# Mutating a nanobody against a Nitrospirota acyl carrier protein

The starting design was a 121-residue nanobody (VHH) with no reliably predicted position on its target, an acyl carrier protein from Nitrospirota. Binding was never measured, so every structure and outcome here is a computed prediction.

Target: MAPDLTIAERIRTELAKRLKRDVSAIQPHHSLRNDLGLDSADAIELVFYLEEAFDFEVPDLDFRKFTTVSEVIAYVEGRLKTA

Starting nanobody: QVQLVESGGRLVQTGGSLRLSCAASGDNFVVLGMGWFRQAPGKEREFVAAIRFSNGNQYYADSVAGRFTISRDNAKNTVALQMNSLKPEDTAIYYCAALVRHPGEDGSVYWGQGTQVTVSS

Here is the predicted structure of the unmutated complex.
């Protein structure tokens, strides 16, 4: 089951888990801060999760490049293509 | 489970120095990284500094770069934050955070209870 999830599904599932919401409440267009209520500490937790789950480093832990759920997904997809 | 205990917060004068410590304890875990966050009254919690355990890379918020140093104590799952040239704006509750992996599980973030740092004029 988990090995068959897309990158998008894995990220949305993790966000849902951390926010204690159903995964359907986590949509690609949602703003991490304005729609999902993530603060800077939550954003850093997300960065650590992404680095561990997908085995790459985010330069300078720069969570500011992640504004929406879709941007997080695209970032991870882009990083894995260059591997 | 993993528990984080911060220590070292106290009152210091502007221009002073202070060293905070945080230790992670518990059973069956590996620390992947640790960091410090702070929250001043009426403000959001903000990132201060972090260190990755795999390679020792250190990261700092712009507001503390050059003044604060995060370091790891080898073999103890402990980090320290050396805070120099302290300013009243550094007054906050400082929280330790750790990214931890338990066997057979995804990584999880644990938080300490916080230690108060107060910088007087």
């Amino acid at each position: 089951m988990a090995p068959d999830l897309t990158i998008a599904e894995r990220i949305r599932t993790e966000l849902a888990k951390r926010l204690k919401r159903d995964v359907s409440a986590i949509q690609p267009h949602h703003s991490l801060r304005n729609d999902l209520g993530l603060d800077s500490a939550d954003a850093i937790e997300l960065v650590f999760y992404l680095e561990e789950a997908f085995d790459f480093e985010v330069p300078d832990l720069d969570f500011r490049k992640f504004t929406t759920v879709s941007e997080v997904i695209a970032y991870v997809e882009g990083r894995l293509k260059t591997a | 489970q993993v528990q984080l205990v911060e220590s070292g917060g106290r009152l210091v004068q502007t221009g002073g120095s202070l060293r905070l410590s945080c230790a992670a304890s518990g059973d069956n875990f590996v620390v992947l990284g640790m960091g410090w966050f702070r929250q001043a009254p009426g403000k959001e919690r903000e990132f201060v500094a972090a260190i990755r355990f795999s390679n020792g890379n250190q990261y700092y918020a712009d507001s503390v770069a050059g003044r604060f140093t995060i370091s790891r104590d080898n073999a103890k799952n402990t980090v320290a934050l050396q805070m120099n040239s302290l300013k009243p704006e550094d007054t906050a509750i400082y929280y330790c955070a750790a990214l931890v992996r338990h066997p057979g599980e995804d990584g999880s973030v644990y938080w300490g209870q916080g230690t108060q740092v107060t910088v007087s004029s």

Residues are numbered sequentially along each chain, not by an antibody scheme. All mutations are in the binder.

## Trial 1

Carrying Y59V+R101L, the binder was predicted to bind worse than the start. These CDR2 and CDR3 changes removed an aromatic ring and a charge, but neither design docked reliably, so contacts could not explain the drop.

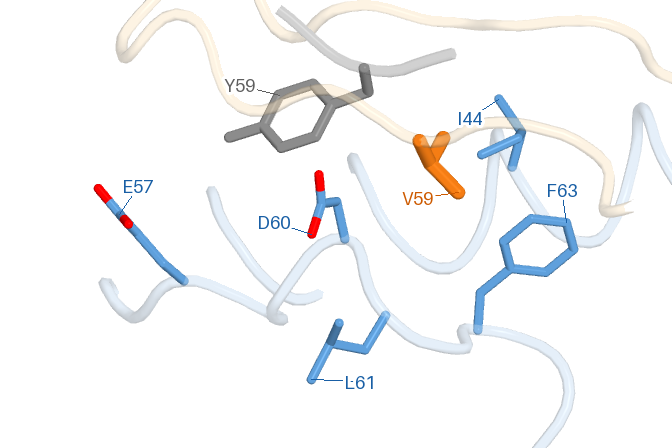
Y59V near target I44, D60 and L61, with the old side chain gray, the new one orange and target residues blue. These views use one predicted model apiece and draw its polar contacts as dashes; some don't hold up in repeat predictions, and the text doesn't count them.

## Trial 2

Predicted binding by the R52I+N55L+L99V+G107A variant trailed that of the start. CDR2 became greasier and CDR3 changed modestly, but the placement stayed uncertain.

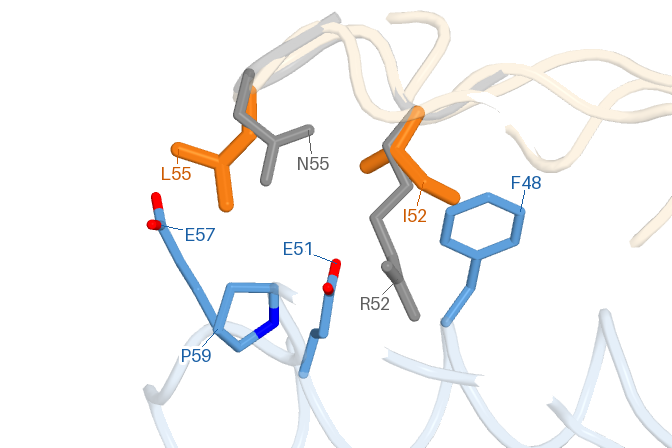
R52I and N55L near target F48, E51 and E57, with the old binder overlaid on the new pose.

## Trial 3

When A50I+N55P+L99E+R101S went into the binder, modelled affinity fell. CDR3 became more negative, perhaps a poor match for an acidic target, though there was no dependable pose to check.

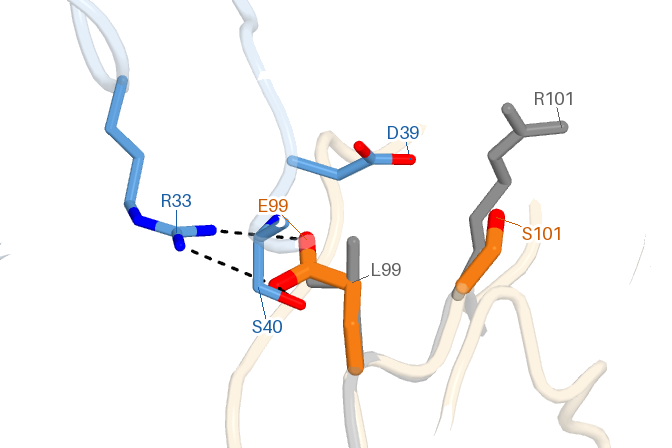
L99E and R101S near target R33, D39 and S40, with the old binder overlaid on the new pose.

## Trial 4

As for D106T+V109T, predicted binding ended up about where it started. In CDR3, T109 lay against target E45 and hydrogen-bonded to it, while T106 found no lasting partner. The starting design was kept.

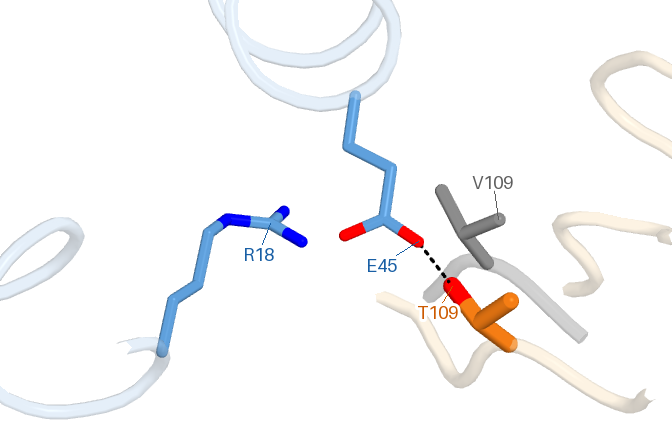
V109T beside target R18 and E45.

## Trial 5

With R101H+V109H, computed binding stayed put. Two CDR3 histidines left the docking unresolved, and the start remained the best design so far.

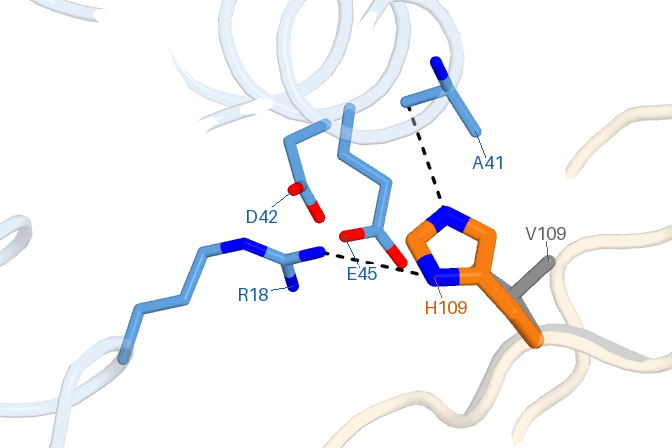
V109H near target R18, D42 and E45, with the old binder overlaid on the new pose.

## Trial 6

The predicted effect of A50Y+R52K+L99I+G107V was strongly favorable, and a defined pose emerged. In CDR2, Y50 packed against target F48 and hydrogen-bonded to target E52, while K52 formed salt bridges with target E51 and E57. In CDR3, I99 met target F48 and E52, and V107 met target Y49 and A53.

Covering exposed helix aromatics while pairing with neighboring acids plausibly drove the gain, though no single mutation could be credited. All four were carried forward.

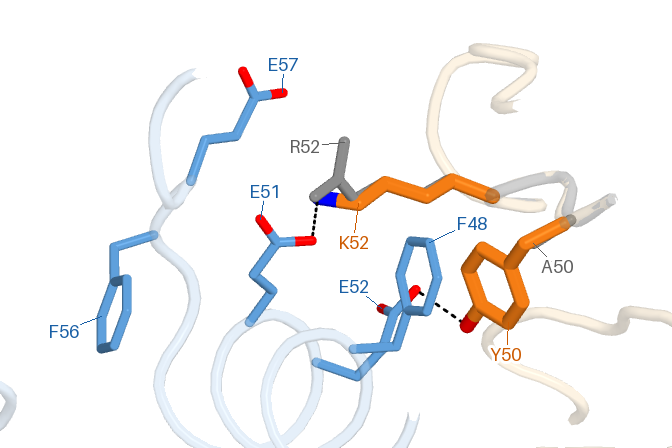
R52K and A50Y beside target F48, E51, E52 and E57, with the old binder overlaid on the new pose.

## Trial 7

Carrying L32I+K52R+E105H+D106T, the binder was predicted to bind worse than the best design so far. The pose shifted, and R52 retained both salt bridges. However, I32 in CDR1 only grazed target E52, where leucine had packed, and T106 gave up the aspartate's salt bridge to target R10. Position 105 had no regular contact either way.

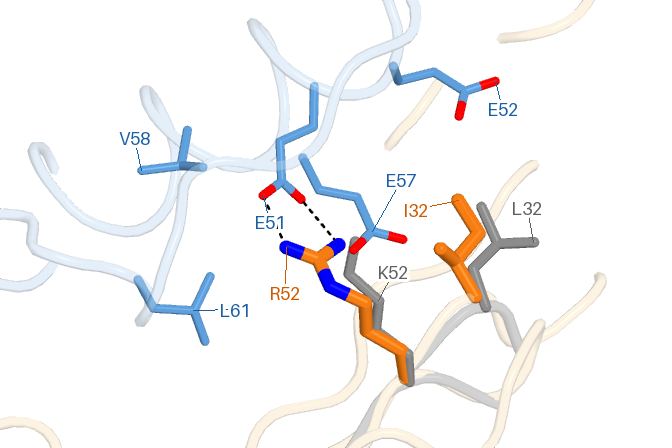
K52R and L32I near target E51, E52 and E57, with the old binder overlaid on the new pose.

## Trial 8

Modelled binding by the L32I+G104S variant fell short of the best design so far. I32 still packed against target E52, while S104 in CDR3 lost glycine's faint contact with the target's N-terminus, and the pose moved again. Two setbacks involving L32I suggested that isoleucine's branching fitted less well, without proving it.

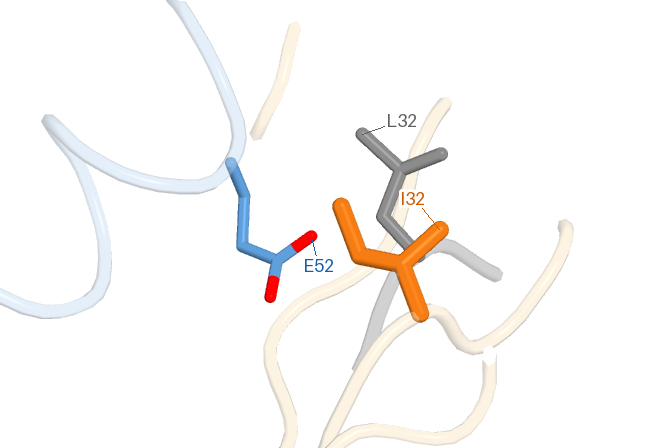
L32I beside target E52.

## Trial 9

When G33V+Y50F went in, predicted affinity dropped. V33 in CDR1 reached target F48, but F50 lost both the tyrosine's packing on that ring and its hydrogen bond to target E52. Framework F47 also left target F48. Crowding by valine or the missing hydroxyl could have been responsible.

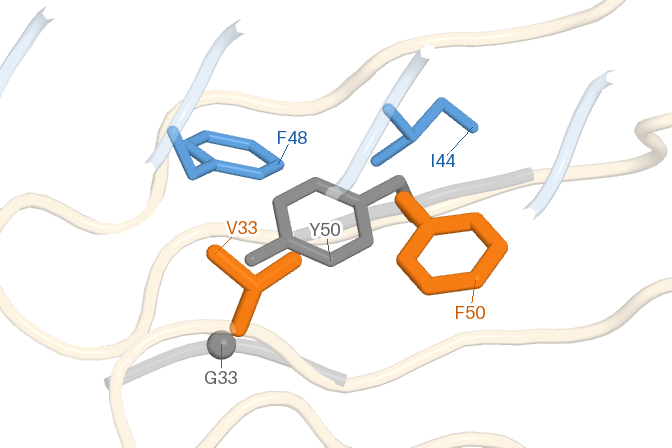
Y50F and G33V near target I44 and F48, with the old binder overlaid on the new pose.

## Trial 10

As for K52R+S108T+V109T, the binder ended up with better predicted binding. R52 formed salt bridges with target E51 and E52, where lysine had used E51 and E57. T108 hydrogen-bonded to target E14 and K17, the latter only brushed by serine. T109 kept valine's packing on target E45 and added hydrogen bonds to it and, through the backbone, to target E14.

Threonine resembles valine in shape but carries a hydroxyl, which probably suited this charged surface. All three mutations were kept.

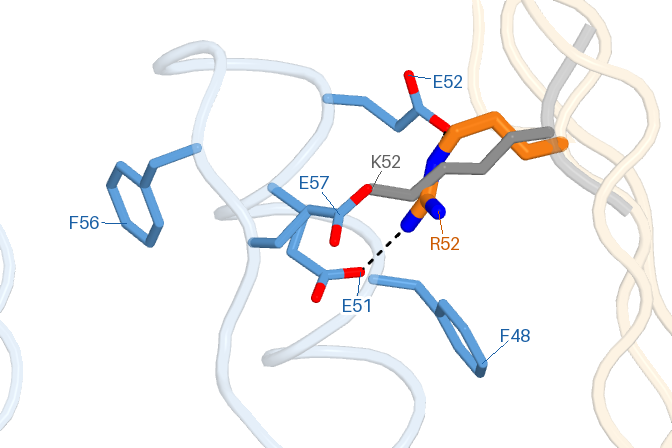
K52R among target F48, E51, E52 and E57.

## Trial 11

With H102L+D106T, computed binding went up. Neither new CDR3 side chain held a steady contact, and the salt bridge from position 106 to target R10 disappeared. The pose shifted, however, bringing binder L32 onto target F48, F37 onto target I44 and Y50 onto target L61.

That hydrophobic packing may have outweighed the contacts lost. Both mutations were carried forward, although D106T had also been part of an earlier setback.

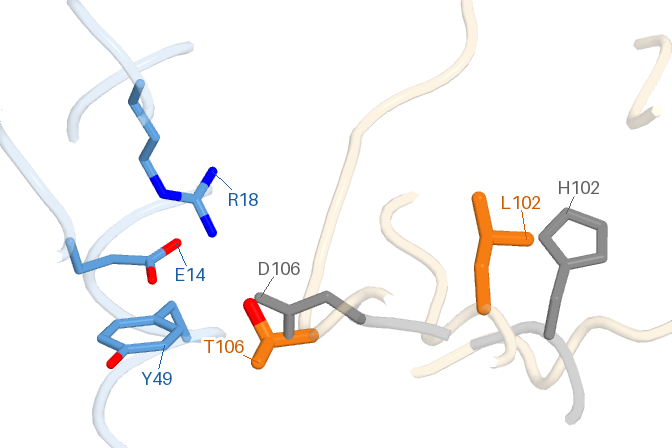
D106T and H102L with target E14, R18 and Y49, with the old binder overlaid on the new pose.

## Trial 12

The predicted effect of R52L+V107T was strongly unfavorable, and no reliable pose remained. R52 had paired with target E51 and E57 and hydrogen-bonded to the backbone of target V58, none of which a leucine side chain can do. V107 had packed against target F48, Y49 and E52, a largely aromatic site where a hydroxyl may have been unwelcome.

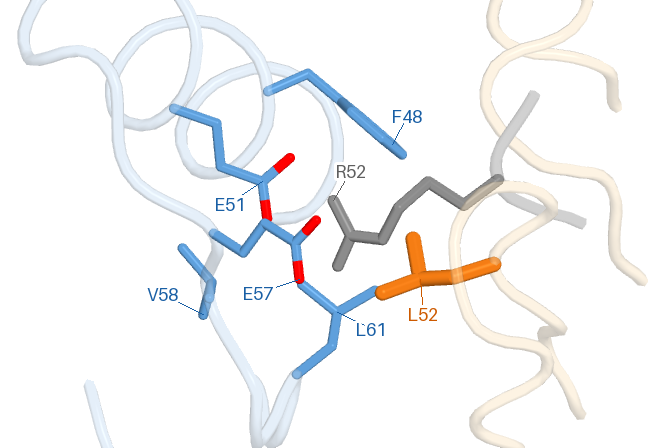
R52L near target F48, E51, E57 and V58.

## Trial 13

Carrying L32K+R52N+T108P, the binder was predicted to bind far worse than the best design so far. The short, neutral N52 managed only a hydrogen bond to target E51 in place of arginine's salt bridges. K32 kept contact with target E52 but lost F48, and P108 lost a faint contact with target E45. The pose shifted, pulling binder F37 and I99 off target I44. Both charge pairing and hydrophobic cover had suffered.

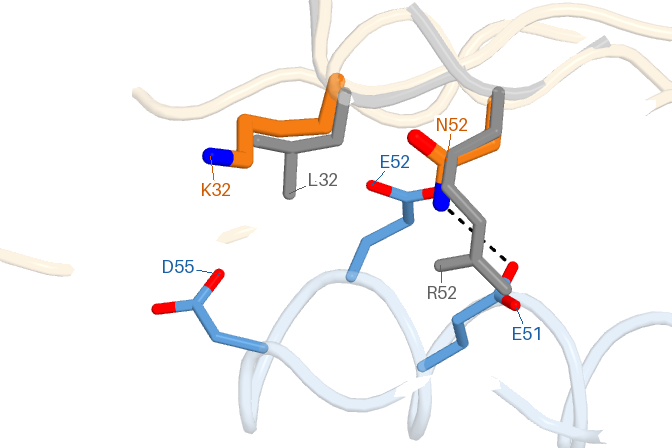
R52N and L32K near target E51, E52 and D55, with the old binder overlaid on the new pose.

## Trial 14

Predicted binding by the L32A+Y50N+I99M+R101N variant trailed the best design so far. N50 still reached target F48 and L61, but A32 lost target E52 and M99 lost target E45. N101 could not replace arginine's salt bridge to target E52. Weaker engagement of those helix glutamates was a plausible cause, despite new polar contacts elsewhere.

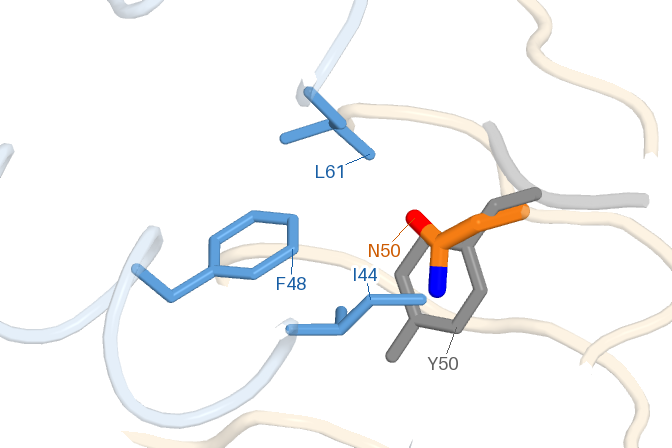
Y50N beside target I44, F48 and L61.

## Trial 15

When L32H+Y59F went in, modelled affinity fell sharply. F59 packed against target D60 and L61 just as tyrosine had, while H32 kept target F48 but lost E52. The more polar histidine may have fitted poorly, but so small a change in contacts hardly explained so large a drop.

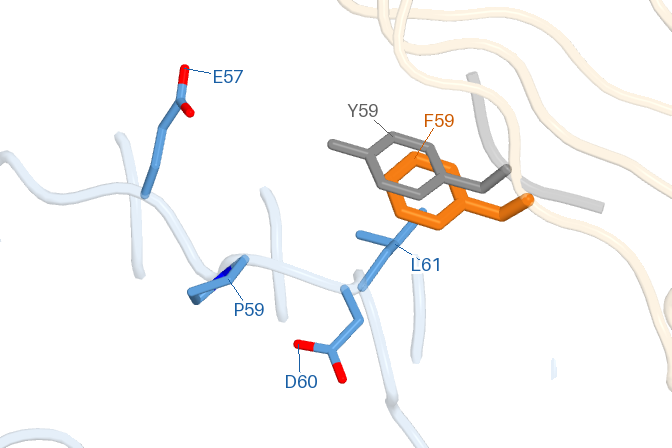
Y59F beside target P59, D60 and L61.

## Trial 16

As for G33E+R52G+S54V+Y59F, predicted binding ended up far worse, with no dependable docking. G52 removed the side chain that paired with target E51 and E57, and E33 put a charge where glycine had grazed target F48. Either could have been costly. The effects of V54, where serine had brushed target E57, and F59 could not be separated out.

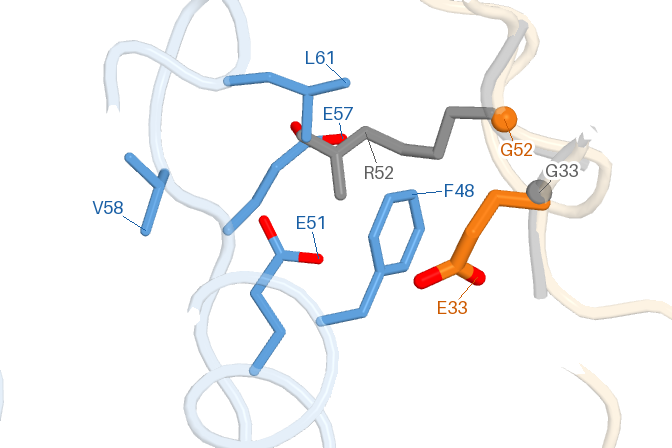
R52G and G33E near target F48, E51 and E57, with the variant overlaid on the earlier design's pose.

## Trial 17

With Y50A+P103R, computed binding held about level. A50 only skimmed target L61, where tyrosine had packed against both it and F48, and binder I99 lost target I44 and E45. Position 103 had no steady partner before or after. The contacts did not explain this tolerance, but the tyrosine appeared dispensable in this setting. Neither mutation was kept.

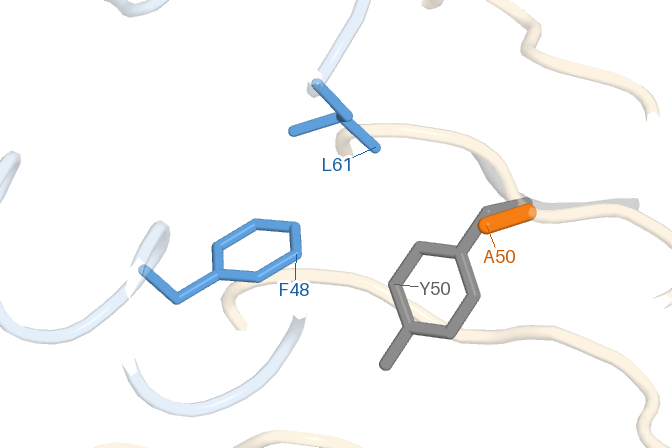
Y50A near target F48 and L61.

## Trial 18

The predicted effect of L32H+T106S was strongly unfavorable. This time H32 kept target E52 and lost F48. S106 gained a hydrogen bond to target K17, while binder N55 lost one to target E57. Histidine had now twice failed to span both of leucine's partners, making L32H the likeliest cause of both large drops.

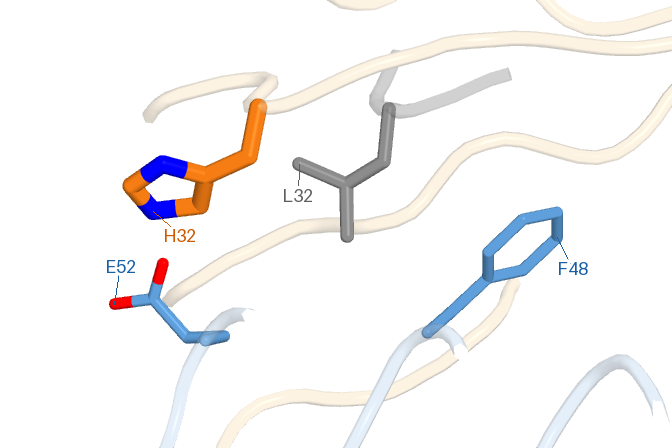
L32H beside target F48 and E52.

## Trial 19

Carrying F29R+G33A, the binder was predicted to bind better than the best design so far. In CDR1, A33 packed against target F48, which glycine had only grazed, while position 29 stayed without a regular contact. Binder F47, D62 and T106 gained polar contacts with target S40, R64 and E14, respectively, although Y50 left target F48 and I99 left target I44.

A methyl group may have filled a small gap, but the contribution of F29R was not isolated. Both were kept.

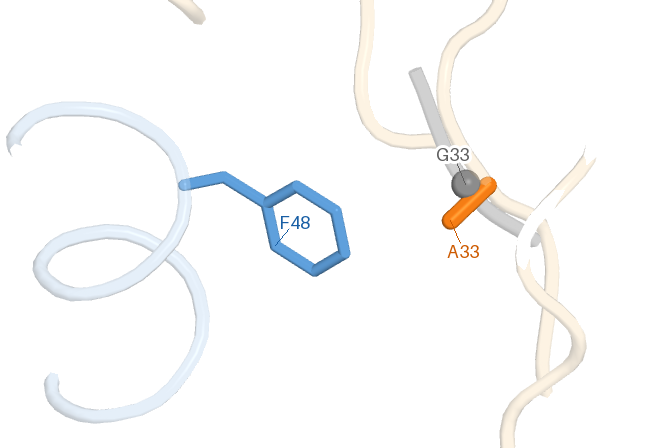
G33A beside target F48.

## The final design

Trial 19 gave the best design overall, with a confidently modelled interface and far better predicted binding than the start. It carried F29R+G33A+A50Y+L99I+H102L+D106T+G107V+S108T+V109T, with position 52 back at its original arginine.

Final nanobody: QVQLVESGGRLVQTGGSLRLSCAASGDNRVVLAMGWFRQAPGKEREFVAYIRFSNGNQYYADSVAGRFTISRDNAKNTVALQMNSLKPEDTAIYYCAAIVRLPGETVTTYWGQGTQVTVSS

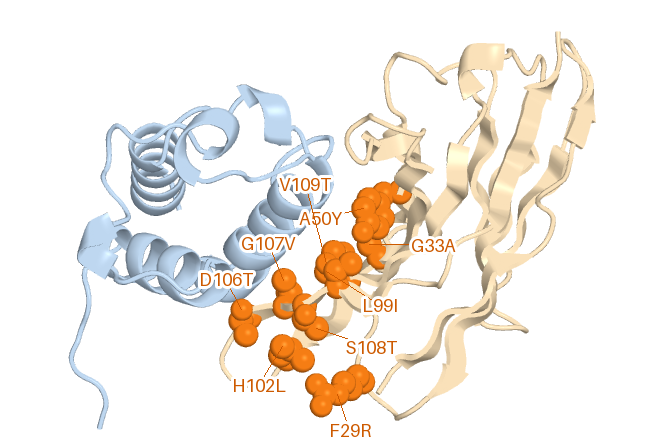
The final complex, with the target pale blue, the binder pale orange and side chains differing from the start shown as orange spheres.

## What this target wants

The predictions favored hydrophobic cover for the helix face bearing target I44, F48 and Y49. Binder L32, A33, I99 and V107 surrounded F48, with V107 also reaching Y49. Aromatic F37, F47 and Y50 covered target I44, and Y59 lay against target D60 and L61. Leucine looked best at binder position 32, since every variant replacing it fared worse, while position 50 seemed more forgiving.

Around that patch, the models favored long, positive side chains facing the acids: binder R52 with target E51 and E57, and R101 with target E52. Small hydroxyl side chains suited the polar edge, where binder T109 hydrogen-bonded to target E45, and T106 to target E14 and R18. Framework E44, R45 and D62, plus E105 in CDR3, added salt bridges.

The predictions argued against losing the positive charge at binder position 52, especially once a pose had formed. They also disfavored polar or charged residues at 32, anything larger than alanine at 33, and possibly a hydroxyl at 107. Because mutations always came in groups, each of these preferences remains an inference.